The target was a heavy-metal-associated (HMA) domain-containing protein from Bacteroidota, possibly represented here by just one of its domains. The site lay across a helical surface, a neighbouring strand and the adjoining loops, and the binder was an antibody Fv. All structures and binding changes described here were predicted computationally, not observed in experiments.

Target sequence: MNTLKFKSNINCTGCLSKVTPVMNDEKAIQQWDVNLEHDDRTLTVETNDLSAEEVQKIVGKVGFKAQLIED

Starting Fv: VH: EVQLVESGAEVVKPGASVKMSCKASGYTFVKSSSHWIKQTPGQGLEWIGAIDFNNGRTSYTQKFKVKATLTSDKSSSTAYMQLSSLTSEDSAVYFCARFVFYNQTIREYWGQGTSVTVSS VL: DIVMTQSPASLTVSLGQRATISCRASKSLTEYLVNLLHWYQQRPGQPPKLLIYLGSYLQSGVPARFNGSGSGTDFTLNIHPVEEEDAATYYCQHFGDDPQTFGSGTKLEIK

Computed backbone of the complex, before any changes:
């Protein structure tokens, strides 16, 4: 189980309504969340199989961007 | 369970203002927004605007930008709408709706509606 | 503001048959791979209820006999088979960064 964290531009509840179905349709994502109260709008994704680039493509399908936060 | 309770019916004179409320019970801090919808008897739905509880951002249909003012109180989980300069065309039922993002799901909750009657 | 045109204004359908409700937007509601359109049901004396979001996604607890389809400016809500509890008014709604708007509604009656 890998936890990937991204700085995102998912910055409002309207944004979440667009992102939710594409994230939930992706079976390789076990858990995800966006912290709307953090300045980074941190997108957290738990997955066994997805790379950061694949997550970025998924949110890109609905017009959002995510930049991997490296440790 | 979240329930939305809207403030009670209003009978007001032309030119007055009215402020109605929409309170969520059972939860105070959620990723949510409140939307306001007007329904005239026997007519369709008109979206007035929305306020995001996370950042306070508002948006309005152009028709309502001067008529309506949306505010919120995050600590009490209450959204407010003030309607100004009332005319008979403002007589309607006003619904609040709350869209809540919880555990990767979208939940929607609606209040029972606030009836506003503008009469001379 | 985006104008949402629904048709028909009213519709009478026999129990068990198909109801087809159309919604047309004054500009494309397709952004990227997403259709920015919701469908609502409103029974008499009740607030509206979300049935379908983003054109085709079924809201939790909504029966599979409800189906949303379409893209661009033209969208369709199908109900098949129609049941007695489906007697209601149905609204499409555009949502997105623009101010949101509802269609004029379609009243569905069951005979």
């Amino acid at each position: 189980m890998n936890t990937l964290k991204f700085k995102s531009n998912i910055n409002c509840t309207g944004c979440l309504s667009k992102v939710t179905p594409v994230m939930n349709d992706e079976k390789a994502i076990q858990q995800w969340d966006v912290n709307l109260e953090h300045d980074d709008r941190t997108l957290t994704v738990e997955t066994n199989d997805l790379s950061a680039e694949e997550v970025q493509k998924i949110v890109g399908k609905v017009g959002f961007k995510a930049q991997l936060i490296e440790d | 369970e979240v329930q939305l309770v809207e403030s009670g019916a209003e009978v007001v004179k032309p030119g007055a203002s009215v402020k109605m409320s929409c309170k969520a019970s059972g939860y105070t801090f959620v990723k949510s927004s409140s939307h306001w919808i007007k329904q005239t008897p026997g007519q369709g739905l008109e979206w007035i605007g929305a306020i995001d509880f996370n950042n306070g951002r508002t948006s309005y249909t152009q028709k309502f930008k001067v008529k309506a003012t949306l505010t919120s109180d995050k600590s009490s989980s209450t959204a407010y709408m003030q309607l100004s300069s009332l005319t008979s065309e403002d007589s309607a039922v006003y619904f609040c709706a709350r869209f809540v993002f919880y555990n990767q799901t979208i939940r929607e909750y609606w209040g029972q509606g606030t009836s506003v009657t503008v009469s001379s | 503001d985006i104008v949402m045109t629904q048709s028909p204004a009213s519709l009478t359908v026999s129990l068990g048959q198909r109801a087809t409700i159309s919604c047309r937007a004054s500009k494309s509601l397709t952004e990227y791979l997403v259709n920015l359109l919701h469908w609502y049901q409103q029974r008499p004396g009740q607030p509206p209820k979300l049935l379908i979001y983003l054109g085709s996604y079924l809201q939790s607890g909504v029966p599979a006999r409800f189906n949303g389809s379409g893209s661009g400016t033209d969208f369709t809500l199908n109900i098949h088979p129609v049941e007695e509890e489906d007697a209601a008014t149905y609204y499409c709604q555009h949502f997105g960064d623009d101010p949101q708007t509802f269609g004029s509604g379609t009243k569905l009656e069951i005979k």

Residues are numbered sequentially along each chain, not by an antibody scheme, and binder residues are marked VH or VL. At each step, a script made substitutions in the parent sequence, meaning the best design so far, and the variant was compared with that parent.

Step 1 made VL Tyr32Asn in CDR-L1, where the tyrosine lay against target Val62 and Gly63. The predicted verdict on this variant was strongly detrimental, and it was discarded. No reliable binding geometry emerged for it. Asparagine offers less nonpolar surface than tyrosine, which may have mattered here, but one substitution could not establish that the ring itself was required.

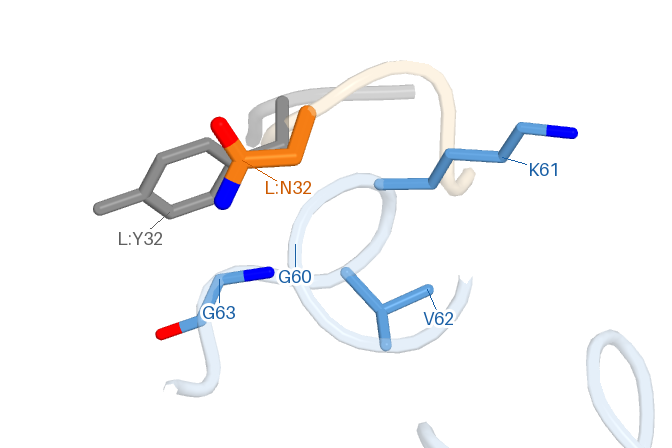
VL Tyr32Asn is overlaid on the parent pose near target Lys61, Val62 and Gly63, with the old side chain in gray, the new one in orange and target residues in blue. Dashes in these pictures mark polar contacts in a single prediction; the discussion ignores those that don't recur across predictions.

Step 2 made VH Lys31Asp in CDR-H1. The lysine rested on target Leu16 and Leu36, formed a salt bridge with target Asp33 and hydrogen-bonded to the backbone of target Val34. The variant was predicted to be sharply affinity-lowering and was dropped. Its placement on the target was uncertain. The likely problem was twofold: aspartate would bring a negative charge toward another aspartate, and it lacks the long hydrocarbon stem that lets lysine cover leucines.

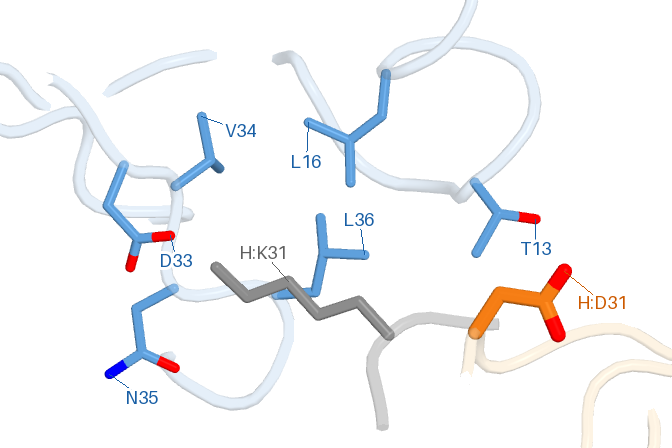
VH Lys31Asp is overlaid on the parent pose beside target Leu16, Asp33, Val34 and Leu36.

Step 3 combined VH Ser32Asp/VL Tyr57Met. The CDR-H1 serine only grazed target Thr13, while the CDR-L2 tyrosine lay on target Pro21 and hydrogen-bonded to target Asp25. After these substitutions, the Fv was expected to bind more loosely, so the parent was kept. The modelled complex was too uncertain to read. Losing the ring and hydroxyl, or placing a charge at the interface, could each have been responsible.

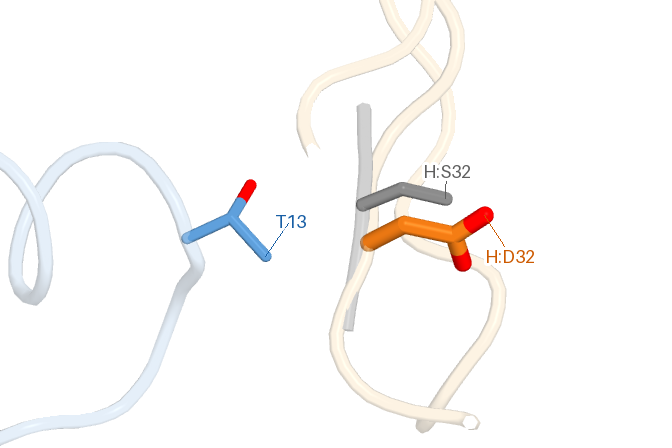
VH Ser32Asp is shown with target Thr13.

Step 4 made VL Tyr32Glu/Val34Ile. Both original CDR-L1 residues touched target Val62, and the tyrosine also reached target Gly63. Predicted affinity fell far below that of the parent, and the pair was set aside. The variant had no dependable pose. A carboxylate may have suited this nonpolar spot poorly, or the larger isoleucine may have crowded it.

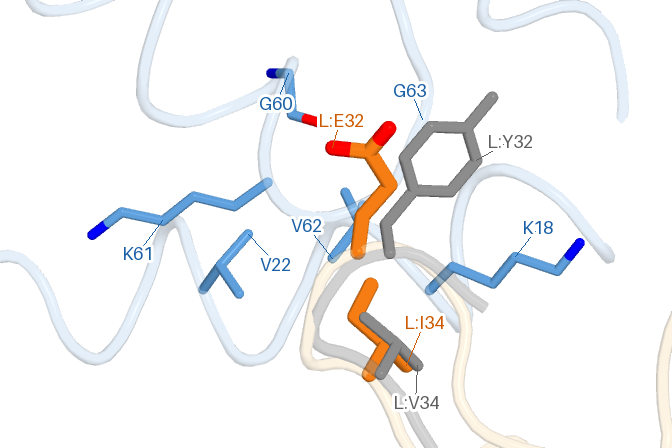
VL Tyr32Glu/Val34Ile is overlaid on the parent pose near target Lys18, Val22, Val62 and Gly63.

Step 5 paired VH Ser33Asp/VL Gly96Ser. The CDR-H1 serine touched and hydrogen-bonded to target Thr13, whereas the CDR-L3 glycine had no consistent contact. The pair made for a better predicted binder and became the parent sequence. VH Asp33 stayed against Thr13 without the hydrogen bond, and VL Ser96 brushed target Lys18. These contacts did not explain the gain. Aspartate often suits the start of a helix, where Thr13 sat, and replacing glycine can stiffen a loop, but neither effect was isolated.

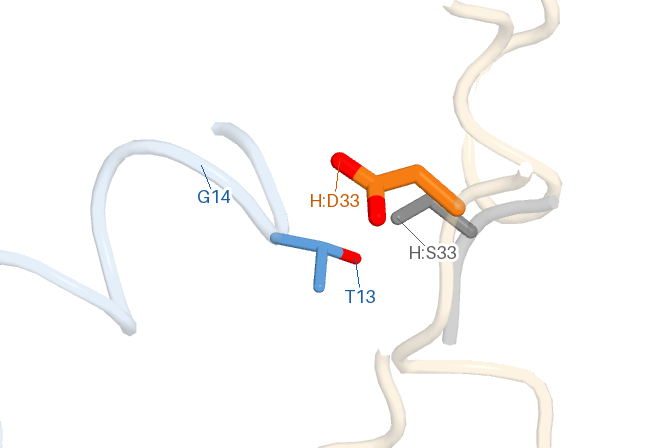
VH Ser33Asp is shown beside target Thr13 and Gly14.

Step 6 made VH Val30Pro/Asp33Thr in CDR-H1, where the valine contacted target Glu37 and the aspartate contacted target Thr13. The computed verdict was heavily detrimental, and neither substitution was retained. The Fv could not be placed with confidence. Proline restricts the backbone and threonine branches close to it, so either might have distorted the loop carrying VH Lys31.

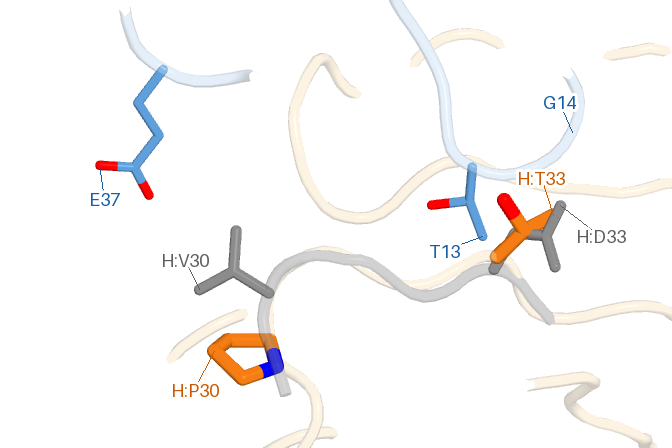
VH Val30Pro/Asp33Thr is overlaid on the parent pose near target Thr13, Gly14 and Glu37.

Step 7 made VH Asn54Val in CDR-H2. The asparagine leaned on target Leu36 and hydrogen-bonded to its backbone. The variant was classed as affinity-preserving in the prediction, and the parent stayed in place. Valine kept the contact with Leu36 but could not make the hydrogen bond. A better nonpolar match to leucine plausibly offset that loss.

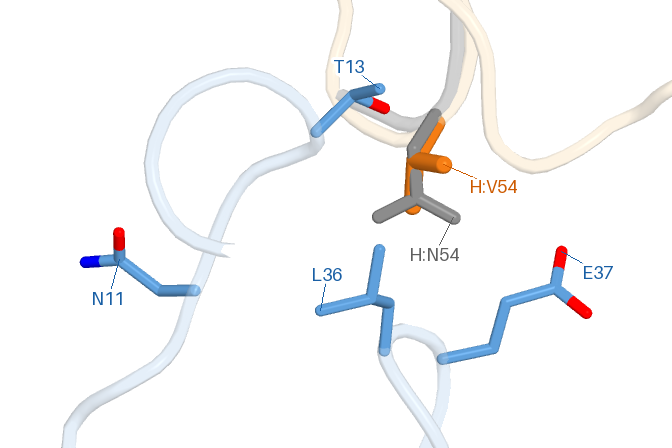
VH Asn54Val is shown among target Asn11, Thr13, Leu36 and Glu37.

Step 8 made VL Tyr32Ser/Tyr57Phe. In the current parent, VL Tyr32 lay against target Lys61, and VL Tyr57 only skimmed target Asp25. After the pair, the Fv was predicted to bind about as before, and it was not adopted. The serine still touched Lys61, the phenylalanine had no lasting contact, and VL Leu36 lost its contact with target Lys18. Neither the ring at VL 32 nor the hydroxyl at VL 57 therefore seemed essential in this parent. Side-chain size alone could not explain why serine was tolerated when asparagine had not been, and the changed background may have mattered.

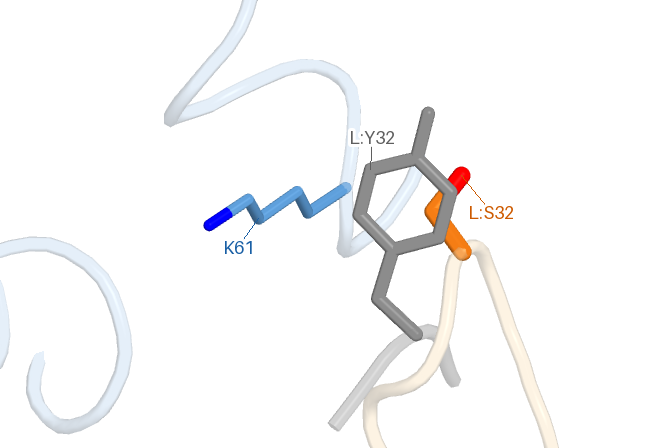
VL Tyr32Ser is shown next to target Lys61.

Step 9 made VL Glu31Leu in CDR-L1, where the glutamate made only glancing contact with target Lys18, Lys61 and Val62. Computed affinity rose relative to the parent, and the substitution was carried forward. Leucine settled against Val62. Despite the nearby lysines, the glutamate had formed no salt bridge, so the gain probably came from exchanging an underused charge for hydrophobic contact.

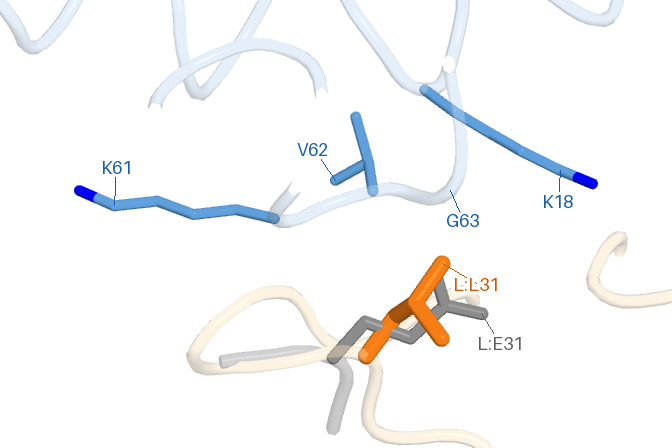
VL Glu31Leu is shown with target Lys18, Lys61, Val62 and Gly63.

Step 10 made VL Ser96Lys. By now, this serine was hydrogen-bonding to target Lys18 through its own backbone. The substitution left predicted binding essentially unchanged, and serine was kept. Lysine made the same bond. Because that interaction used main-chain atoms, it could apparently survive a very different side chain, even one with the same charge as its partner.

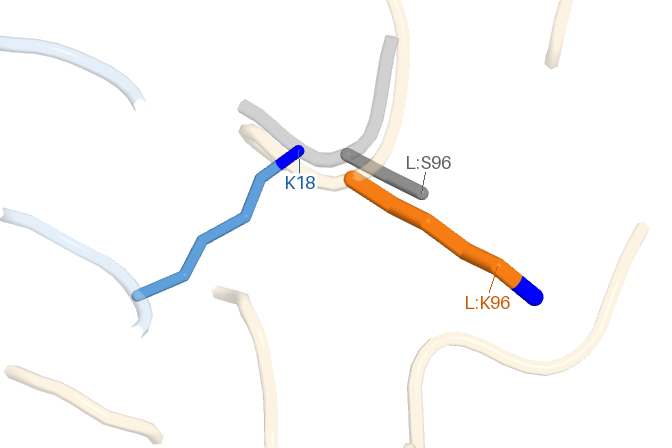
VL Ser96Lys is shown beside target Lys18.

Step 11 combined VH Asn54Val/Gln104Met. The asparagine touched target Leu36. The CDR-H3 glutamine lay on target Gln31 and Trp32, bonding to the Trp32 backbone through its side chain and to target Asn24 through its own backbone. The predicted verdict was beneficial, and both substitutions entered the parent sequence.

Valine remained on Leu36, while methionine kept the packing and the Asn24 bond but gave up the bond to Trp32. Elsewhere, VH Ile106 gained contact with target Thr20, VH Asp52 left target Cys12, and VH Asn55 lost its bond to the backbone of target Asn11. Since VH Asn54Val alone had been neutral in an earlier parent, methionine was the likelier contributor, perhaps because its flexible nonpolar chain suited tryptophan.

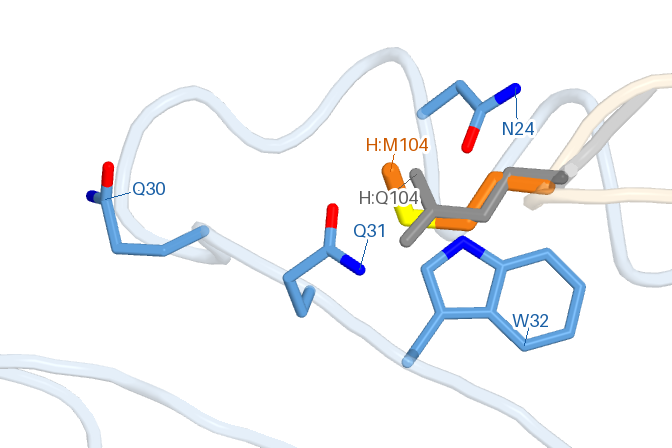
VH Gln104Met is shown with target Asn24, Gln30, Gln31 and Trp32.

Step 12 made VL Leu36Lys/Ser96Leu. Both original residues met target Lys18, the CDR-L1 leucine by packing and the serine through its backbone bond. The variant was predicted to be severely affinity-lowering and was rejected. No trustworthy pose was obtained. VL 96 had already tolerated a long side chain, so suspicion fell on VL Lys36, which would put like charges together, although a poor fit of leucine could not be excluded.

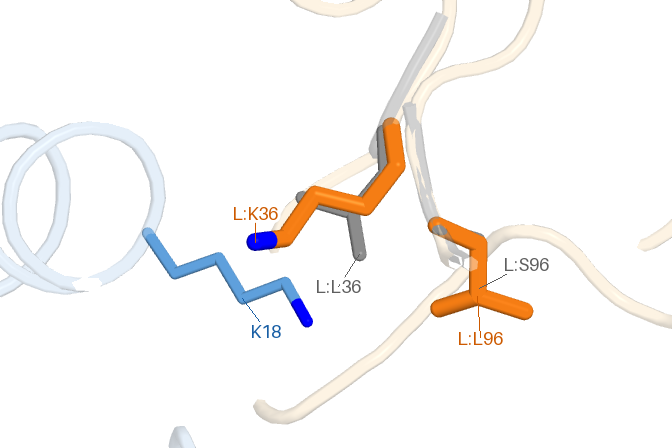
VL Leu36Lys/Ser96Leu is overlaid on the parent pose near target Lys18.

Step 13 made VH Phe99Leu/Glu108Leu in CDR-H3. The phenylalanine scarcely reached target Thr13, and the glutamate had no regular target contact. After these substitutions, the Fv was expected to bind more tightly, and the variant became the parent. VH Leu99 now rested against Thr13, while VH Leu108 stayed out of contact. The smaller side chain may have fitted the threonine better, but an indirect effect of VH 108 on loop shape or charge was also possible.

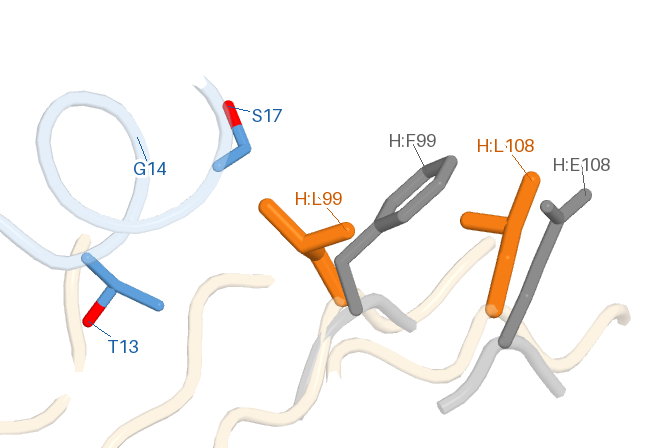
VH Phe99Leu/Glu108Leu is shown with target Thr13, Gly14 and Ser17.

Step 14 made VH Arg57Phe/Met104Asn. The CDR-H2 arginine lightly touched target Asn11, and the methionine covered target Gln31 and Trp32 while its backbone bonded to target Asn24. Modelled affinity dropped steeply relative to the parent, which was retained.

Phenylalanine contacted target Cys12. Asparagine kept the Asn24 bond, touched Trp32 and bonded to its backbone, but no longer covered Gln31. VH Asp33 also gained a bond to the backbone of target Gly14, and VH Asp52 regained contact with Cys12. The added hydrogen bonds did not rescue the variant. Shorter reach at VH 104 was a plausible cause, though the phenylalanine may have shared the blame.

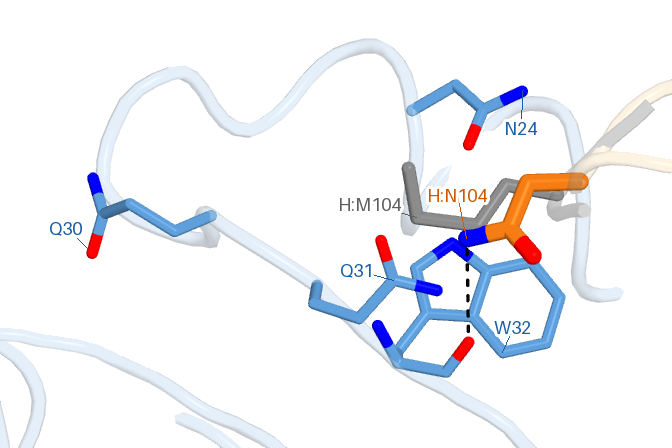
VH Met104Asn is shown with target Asn24, Gln30, Gln31 and Trp32.

Step 15 paired VH Arg57Trp/VL Ser96Asp, replacing the arginine at the edge of target Asn11 and the serine whose backbone bonded to target Lys18. The pair made for a binder of about equal predicted strength and was not taken forward. Tryptophan lay against Asn11, and aspartate kept the backbone bond while adding a salt bridge to Lys18. The new contacts may have only repaid the cost of displacing water, or the two substitutions may have cancelled. Tolerance of an aromatic residue at VH 57 also pointed toward VH Asn104 as the problem in step 14.

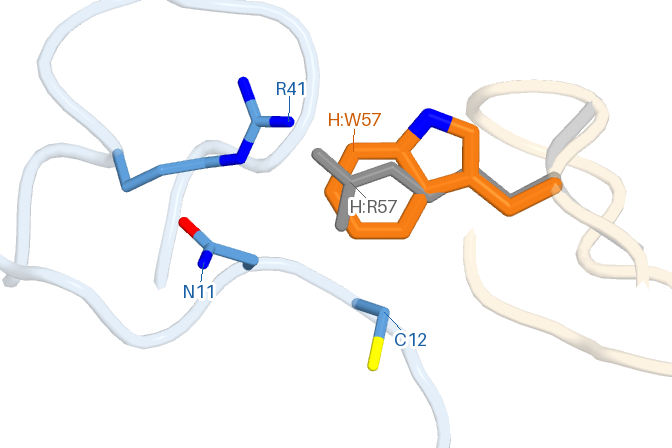
VH Arg57Trp is shown near target Asn11, Cys12 and Arg41.

Step 16 made VH Lys31Gly. The lysine still spanned target Leu16 and Leu36 and paired with target Asp33. The computed verdict was strongly detrimental, so lysine stayed. Glycine merely grazed target Thr13 and Leu36. VH Asp52 lost a hydrogen bond to Thr13 and picked up contact with target Cys12, while VH Asp33 bonded to the backbone of target Gly14. Since glycine introduced no opposing charge, this result and step 2 together suggested that the lysine's own packing and salt bridge were valuable.

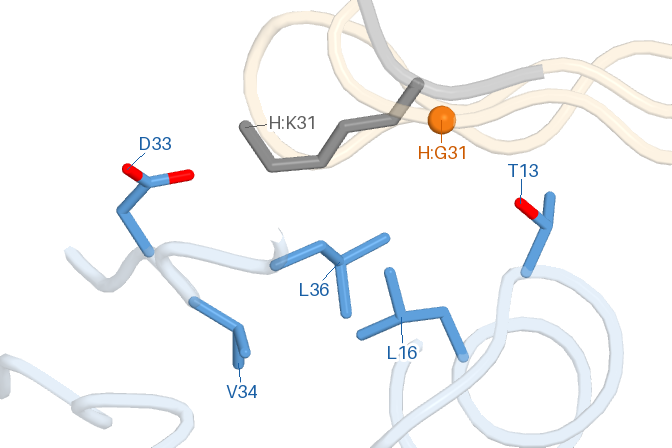
VH Lys31Gly is shown with target Thr13, Leu16, Asp33, Val34 and Leu36.

Step 17 made VH Phe101Leu in CDR-H3, where the ring touched both target Leu16 and Trp32. The variant was predicted to be greatly affinity-lowering and was not kept. Leucine held on to Leu16 but lost Trp32. Hydrophobicity alone was apparently insufficient, and the ring's reach and flat face were probably needed to bridge the two residues.

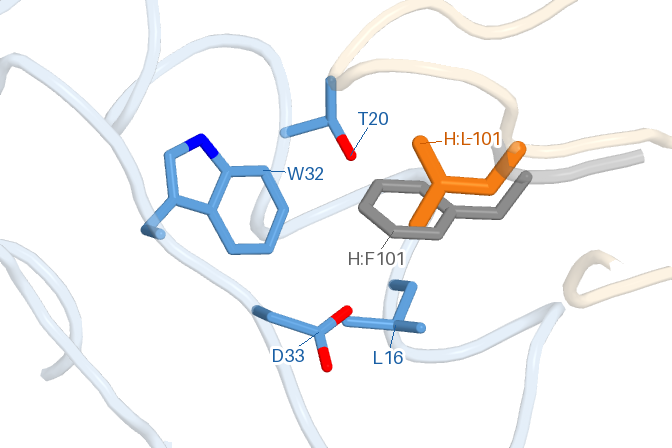
VH Phe101Leu is shown with target Leu16, Thr20, Trp32 and Asp33.

The best design overall was the parent established at step 13, carrying VH Ser33Asp/Asn54Val/Phe99Leu/Gln104Met/Glu108Leu and VL Glu31Leu/Gly96Ser. It was predicted to bind far better than the starting Fv, with a confidently modelled interface.

Final Fv: VH: EVQLVESGAEVVKPGASVKMSCKASGYTFVKSDSHWIKQTPGQGLEWIGAIDFVNGRTSYTQKFKVKATLTSDKSSSTAYMQLSSLTSEDSAVYFCARLVFYNMTIRLYWGQGTSVTVSS VL: DIVMTQSPASLTVSLGQRATISCRASKSLTLYLVNLLHWYQQRPGQPPKLLIYLGSYLQSGVPARFNGSGSGTDFTLNIHPVEEEDAATYYCQHFSDDPQTFGSGTKLEIK

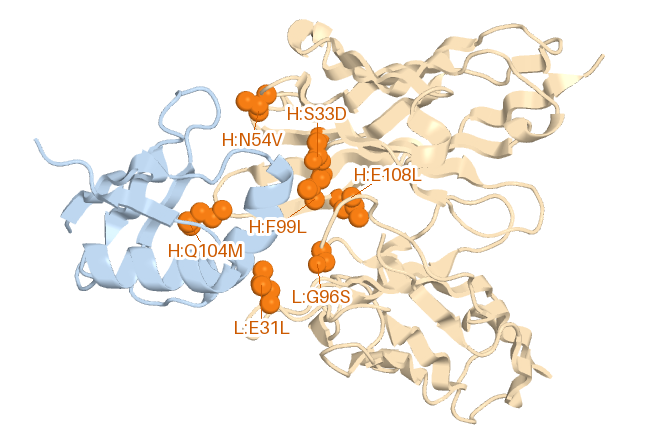
The whole final complex is shown with the target in pale blue, the binder in pale orange and the side chains that differ from the start as orange spheres.

For this target, the predictions favored close coverage of the patch formed by its Leu16, Trp32 and Leu36. The clearest preferences were for lysine at VH 31, lying across the leucines and pairing with target Asp33, and phenylalanine at VH 101, bridging Leu16 and Trp32. A long side chain at VH 104, best methionine among those tried, appeared to suit target Gln31 and Trp32, while VH 54 accepted valine or asparagine against target Leu36.

Along the helical surface, the predictions favored leucine at VL 31 against target Val62 and supported keeping leucine at VL 36 against target Lys18. VH Asp33 and VH Leu99 flanked target Thr13, though each arrived with a second substitution. The best model also retained hydrogen bonds from VH Asp52 to Thr13 and a salt bridge from VH Lys74 to target Glu37, neither tested by substitution. VL 96, which bonded through its backbone, and the peripheral VH 57 appeared more permissive.

The predictions argued most directly against aspartate or glycine at VH 31, leucine at VH 101 and, in the starting background, asparagine at VL 32. With less certainty, they disfavored a short polar residue at VH 104, a positive charge at VL 36, glutamate at VL 32 and proline at VH 30. Overall, they rewarded well-fitted nonpolar contact more consistently than additional hydrogen bonds or salt bridges.